How does a small helical protein grip a surface where oily side chains, exposed loop backbone and charged groups lie side by side? That is the problem at this site on a response regulatory domain-containing protein from Pseudonocardiaceae.

The target: MRILLTEATFDESREIAAALRDLGCRVSPCHVRSGVCRALAPGGTCPLDEADRPDLAVDVRGAEPGLTAREFGVVCALRKRVPVVMTTARDTGGPVVPPGFEDRVTACPPEDLFEACRGFLRSRA

The starting minibinder, 66 residues long: SKAEAKALAKSAVEFIQMIIKHLKLSKKEKRQLRKIIKELRTNDGLTPKDIIAIMEDVIEKFLEGQ

Predicted complex (target, then binder):
Amino acid sequence: MRILLTEATFDESREIAAALRDLGCRVSPCHVRSGVCRALAPGGTCPLDEADRPDLAVDVRGAEPGLTAREFGVVCALRKRVPVVMTTARDTGGPVVPPGFEDRVTACPPEDLFEACRGFLRSRA
Amino acid sequence: SKAEAKALAKSAVEFIQMIIKHLKLSKKEKRQLRKIIKELRTNDGLTPKDIIAIMEDVIEKFLEGQ
Repeated sequence: MRILLTEATFDESREIAAALRDLGCRVSPCHVRSGVCRALAPGGTCPLDEADRPDLAVDVRGAEPGLTAREFGVVCALRKRVPVVMTTARDTGGPVVPPGFEDRVTACPPEDLFEACRGFLRSRA
Repeated sequence: SKAEAKALAKSAVEFIQMIIKHLKLSKKEKRQLRKIIKELRTNDGLTPKDIIAIMEDVIEKFLEGQ
């Protein structure tokens, strides 16, 4: 299972990414180390433009009132018809789905995300 | 709400500014993006869905189809 990863604030997806990789998912961040979108980085390519396109986009966020600039890979994923899940690494608050996305994304706690990924990985091609 | 639309528009402007900074764009392309920035900053009638649609067009034109 290949996952495109975005986050609202720097590095807040790190633990969720590690957990997804431990489950056997291939996790590709949308941003390079500097926080710039991979499509915008020198010599970079967007995972959404590869032949082996992500199965799922995961956005790690809290209670931010709107989609942050770091999270615009969510819009890219929606354009490519990749399902989007919003989740949170924070103990309290979130994920809050930003206005305009309510009918286009799924919000769940990370435990539900991990269970869904286990189910996907158990199903064979 | 208008506050939620303004927050999204601000983030959209920040993302477009990142495109301008990091891509080699023609003078015409920069004018197009700066026009979109102006609309996002000044049009109080934009809903969140309007802003998302604007950003989908920007992504299609400037990130996907070069």

All structures and outcomes here are computational predictions, not experimental measurements. Each variant makes one substitution in the baseline, the best design so far, and is ranked against it.

## Position 52

What does I to W at position 52 do? The variant ranks worse. In the binder's third helix, isoleucine rests against the target's G100 and F101, whereas the tryptophan version cannot be placed reliably. The double ring may be too bulky here.

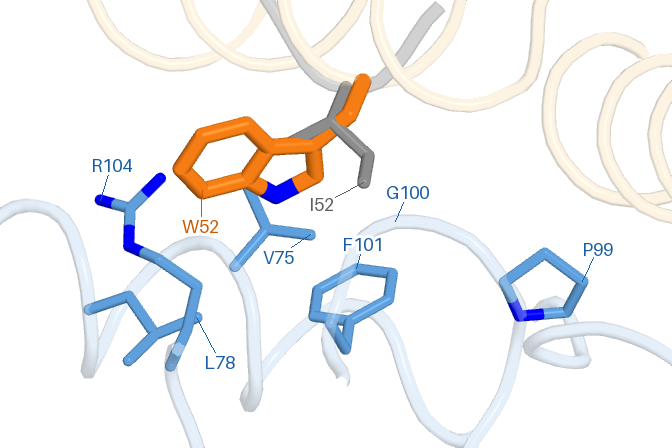
I to W at position 52, with the old side chain gray, the new one orange, and target residues, including G100 and F101, blue. Here and below, any dashes link polar atoms that lie close in one sampled model; the text follows the consensus of the predictions, so the two can differ.

## Position 4

Can one methylene group matter, as in E to D at position 4? This variant ranks far better and becomes the baseline. Either acid, early in the first helix, touches the target's P99, while the binder's L8 loses contact with target L67. These contacts do not explain the gain.

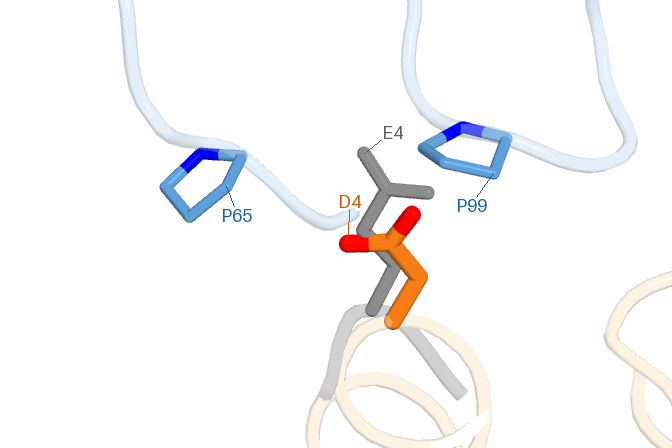
E to D at position 4, beside target P65 and P99.

## Position 11

How about S to M at position 11? It ranks far worse. This first-helix serine hydrogen-bonds to the backbone of target L67 and nestles against T68 and F72. Methionine has no hydroxyl to make that bond, which may be why no convincing bound arrangement emerges.

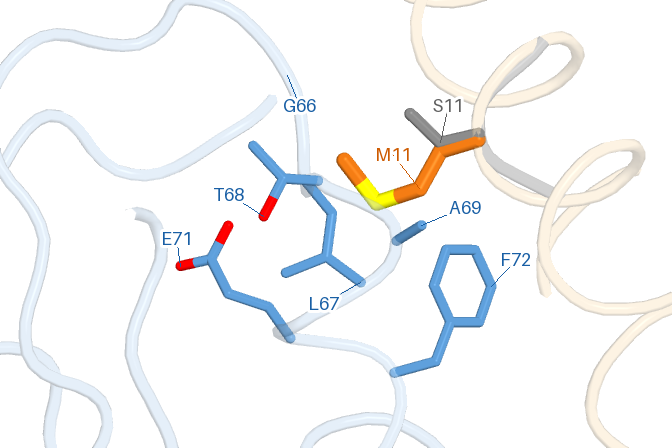
S to M at position 11, laid onto the earlier design's pose near target L67, T68 and F72.

## Position 63

What follows from L to K at position 63, at the end of the third helix? The design ranks worse. Leucine meets the target's L40, while lysine lies against C37, A39 and C76 instead. A charged side chain probably suits this largely nonpolar patch less well.

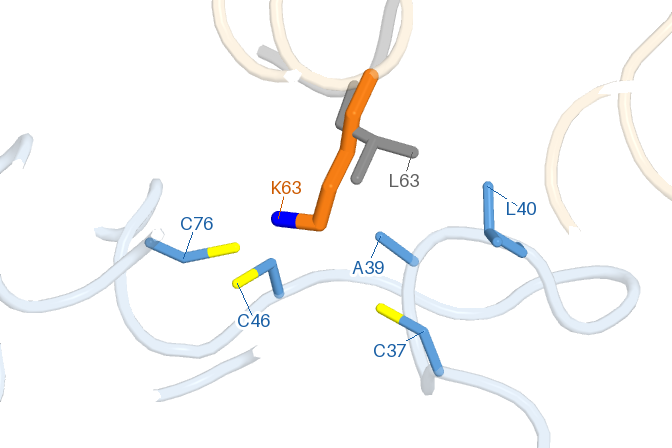
L to K at position 63, among target C37, A39, L40 and C76.

## Position 18

What if a side chain disappears, with M to G at position 18? The ranking is about the same. Methionine reaches from the first helix to target V36 and L40, and glycine only grazes L40. Other contacts come and go, and new ones, such as binder F15 against target V36 and C37, may compensate. The baseline keeps methionine.

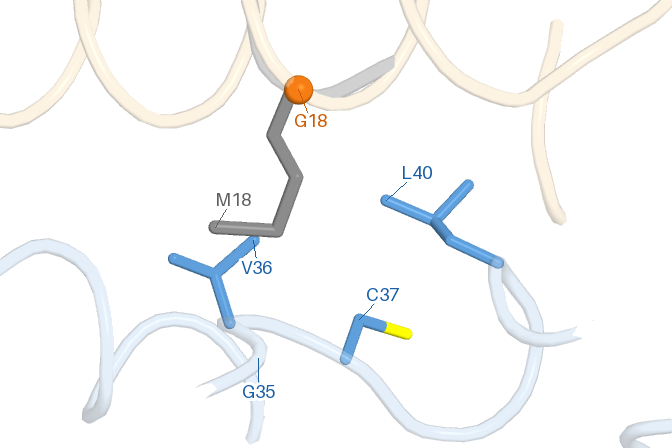
M to G at position 18, near target V36, C37 and L40.

## Position 56

Where does E to L at position 56 land? It ranks far worse. This third-helix glutamate lies along the target's R79 and forms a salt bridge with R104. Leucine cannot pair with a charge, a likely reason why its complex cannot be modelled with confidence.

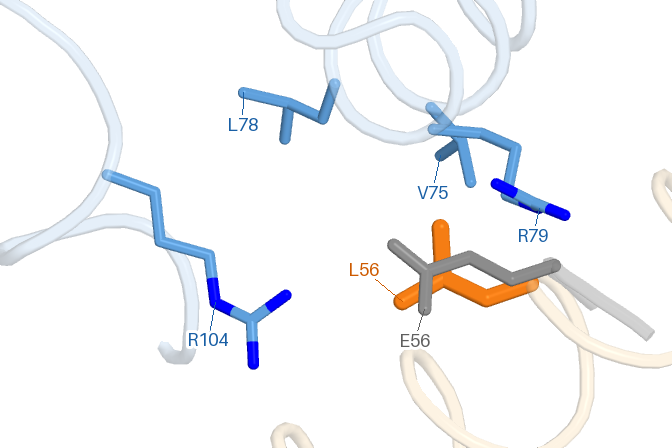
E to L at position 56, with target V75, R79 and R104.

## Position 7

And A to R at position 7, in the first helix? The variant ranks better, and arginine is carried forward. Alanine has no consistent partner, but the longer side chain reaches target P65, plausibly widening the interface. A backbone hydrogen bond also appears between binder G65 and target D49.

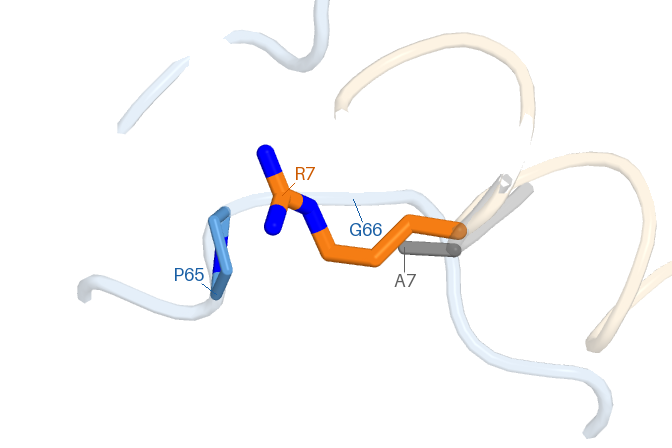
A to R at position 7, beside target P65 and G66.

## Position 12

Does adding a hydroxyl, with A to S at position 12, register? This variant ranks about level with the baseline, so alanine stays. Both residues touch the target's F72 from the first helix, suggesting that either small side chain fits.

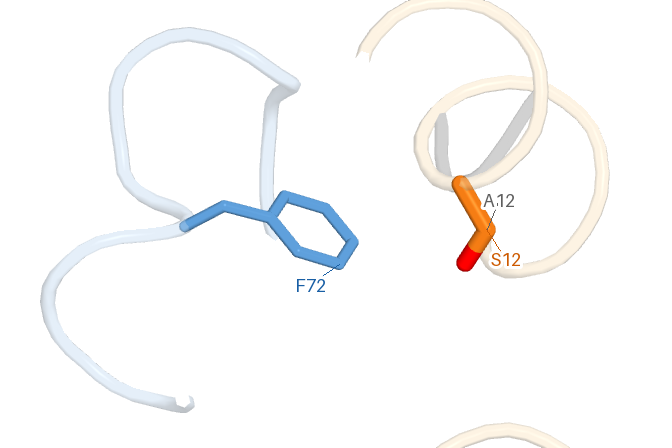
A to S at position 12, next to target F72.

## Position 38

What should we expect from K to H at position 38? The rank hardly moves, and lysine is retained. Neither residue, in the second helix, keeps contact with the target. The bond from binder G65 to target D49 disappears without evident cost.

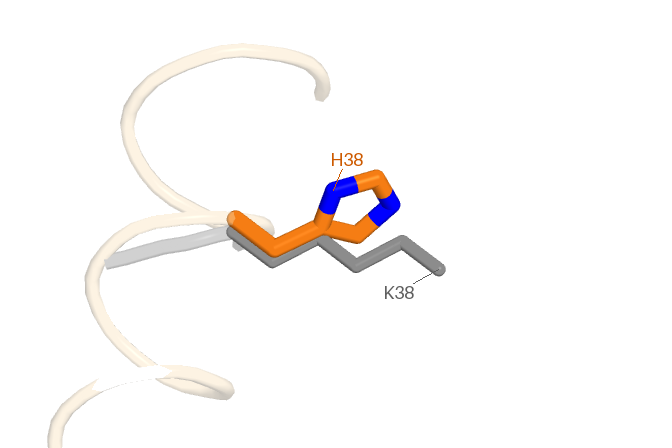
K to H at position 38, with no target residue close enough to draw.

## Position 11 revisited

With R7 now in the binder, how does S to M at position 11 fare? Again it ranks far worse. This time methionine can be placed, against target L67, T68 and A69, but serine's hydrogen bond to the L67 backbone is gone. Binder positions 11 and 12 also lose touch with target F72. Extra bulk seems a poor substitute for a compact hydrogen-bond donor.

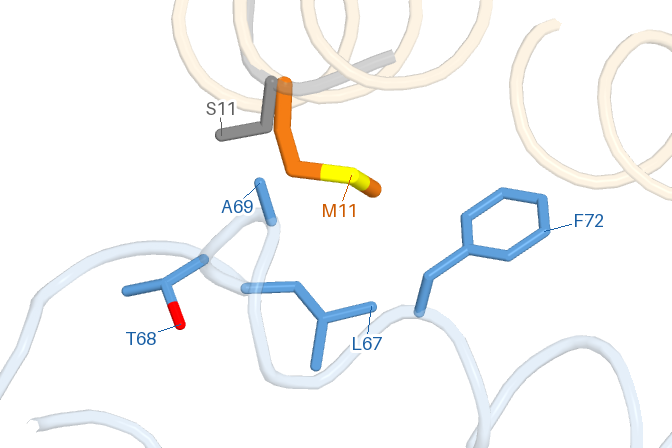
S to M at position 11, among target L67, T68, A69 and F72.

## Position 56 revisited

What happens when the charge flips, with E to R at position 56? The result ranks far worse, and its placement on the target is unreliable. Glutamate pairs with target R104, whereas arginine would bring a positive charge near both R104 and R79. Since leucine also falls far behind, the missing acid is the likely common cause.

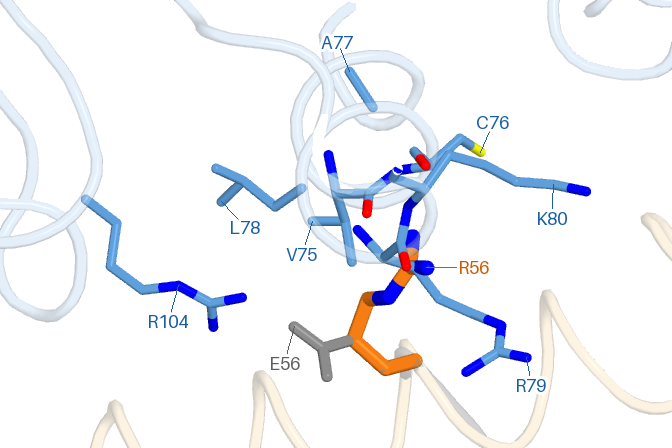
E to R at position 56, laid onto the earlier design's pose near target R79 and R104.

## An isomer at position 52

Can the target tell isomers apart, given I to L at position 52? Leucine ranks worse. It touches target G100 and F101 just as isoleucine does, although binder G65 loses its bond to target D49. The contacts leave the drop largely unexplained, but isoleucine's branching may fit more closely.

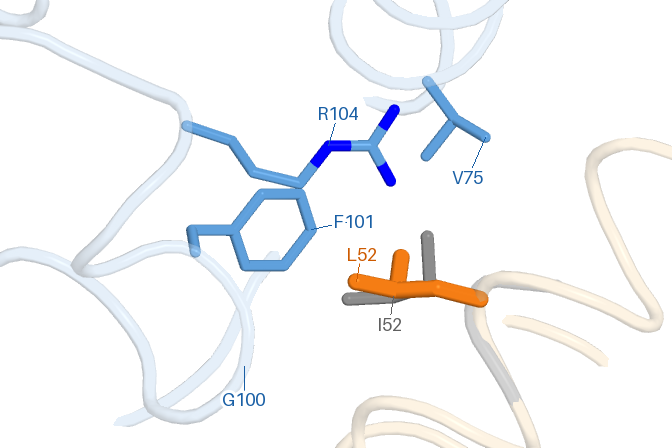
I to L at position 52, beside target G100 and F101.

## Position 60

How does another charge reversal, E to R at position 60, compare? It ranks about the same, and glutamate remains. Both side chains lean from the third helix onto target R79, but a salt bridge gives way to neighbouring positive charges. Perhaps water screens this pair, so that the charge counts for little.

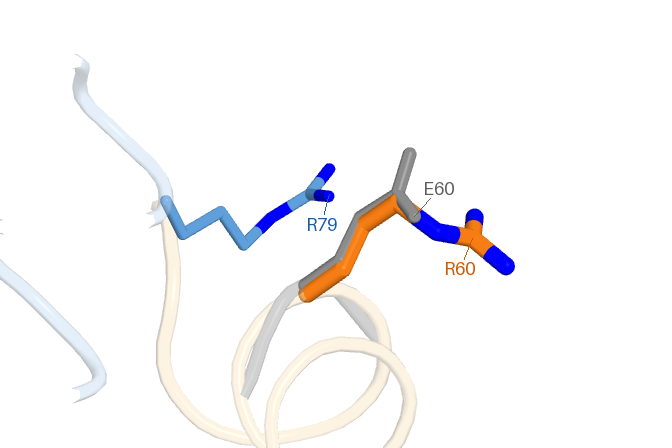
E to R at position 60, next to target R79.

## Tryptophan at position 52 revisited

What does the present baseline make of I to W at position 52? Here it ranks far worse. Isoleucine's seat on target G100 and F101 again gives way to an uncertain complex. Taken with leucine, this suggests that shape matters as well as size.

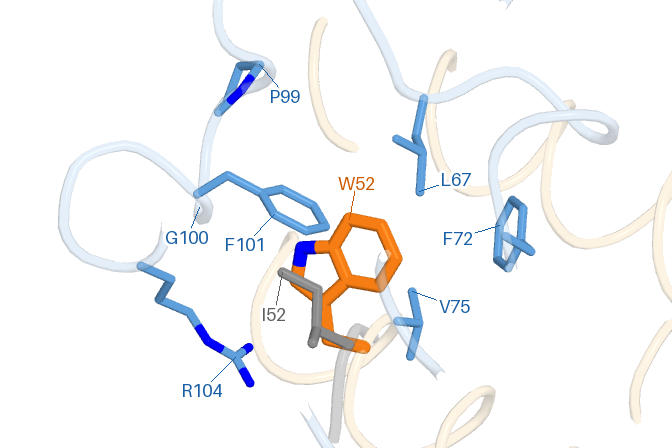
I to W at position 52, with target F72, V75, G100 and F101.

## Position 8

What does a ring bring to the first helix, with L to Y at position 8? The variant ranks worse. In this baseline leucine touches target F72. Tyrosine instead meets target G66, L67, P99 and F101 and hydrogen-bonds to the P99 backbone. Binder A12 also leaves F72, so lost packing on that ring may outweigh the additions.

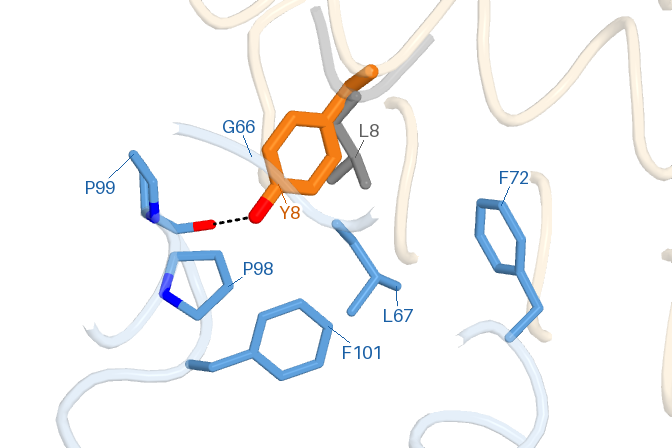
L to Y at position 8, among target L67, F72, P99 and F101.

## Position 23

How does L to G at position 23, in the loop after the first helix, turn out? It ranks better and becomes the baseline. Leucine presses on target L40, which glycine merely brushes. Binder L63 and Q66 gain contacts with target C37 and L40 respectively, while binder E64 and G65 lose theirs with target K80 and D49. Removing the side chain may let the binder's tail settle differently.

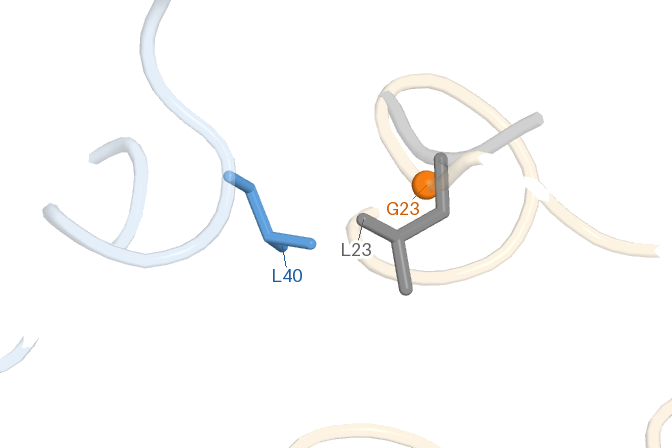
L to G at position 23, near target L40.

## What the target wants

The best design overall combines E to D at position 4, A to R at position 7 and L to G at position 23. It ranks far better than the start, and its interface is predicted with confidence.

Its sequence: SKADAKRLAKSAVEFIQMIIKHGKLSKKEKRQLRKIIKELRTNDGLTPKDIIAIMEDVIEKFLEGQ

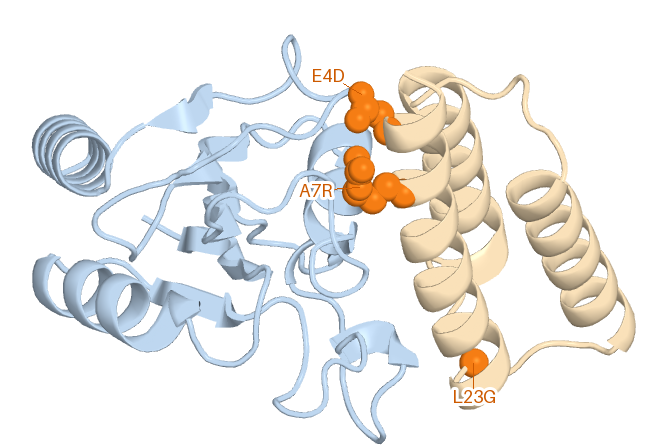
The whole final complex, with the target pale blue, the binder pale orange and the side chains that differ from the start as orange spheres.

So which binder positions carry the interface? The predictions favor a small hydrogen-bond donor, serine, at 11 for the target's L67 backbone, isoleucine at 52 against G100 and F101, and an acid at 56 for R104. They also prefer leucine at 8 and 63, a short acid at 4, arginine's reach at 7 and glycine at 23. Binder F15, M55 and I59 cover target F72, V75 and C76 in the model, though no variant tests them.

The predictions disfavor methionine at 11, tryptophan or leucine at 52, loss of the acid at 56, tyrosine at 8 and lysine at 63, while tolerating the substitutions tried at 12, 18, 38 and 60. On this surface, they favor the particular shape and partner of a side chain over simply adding contacts.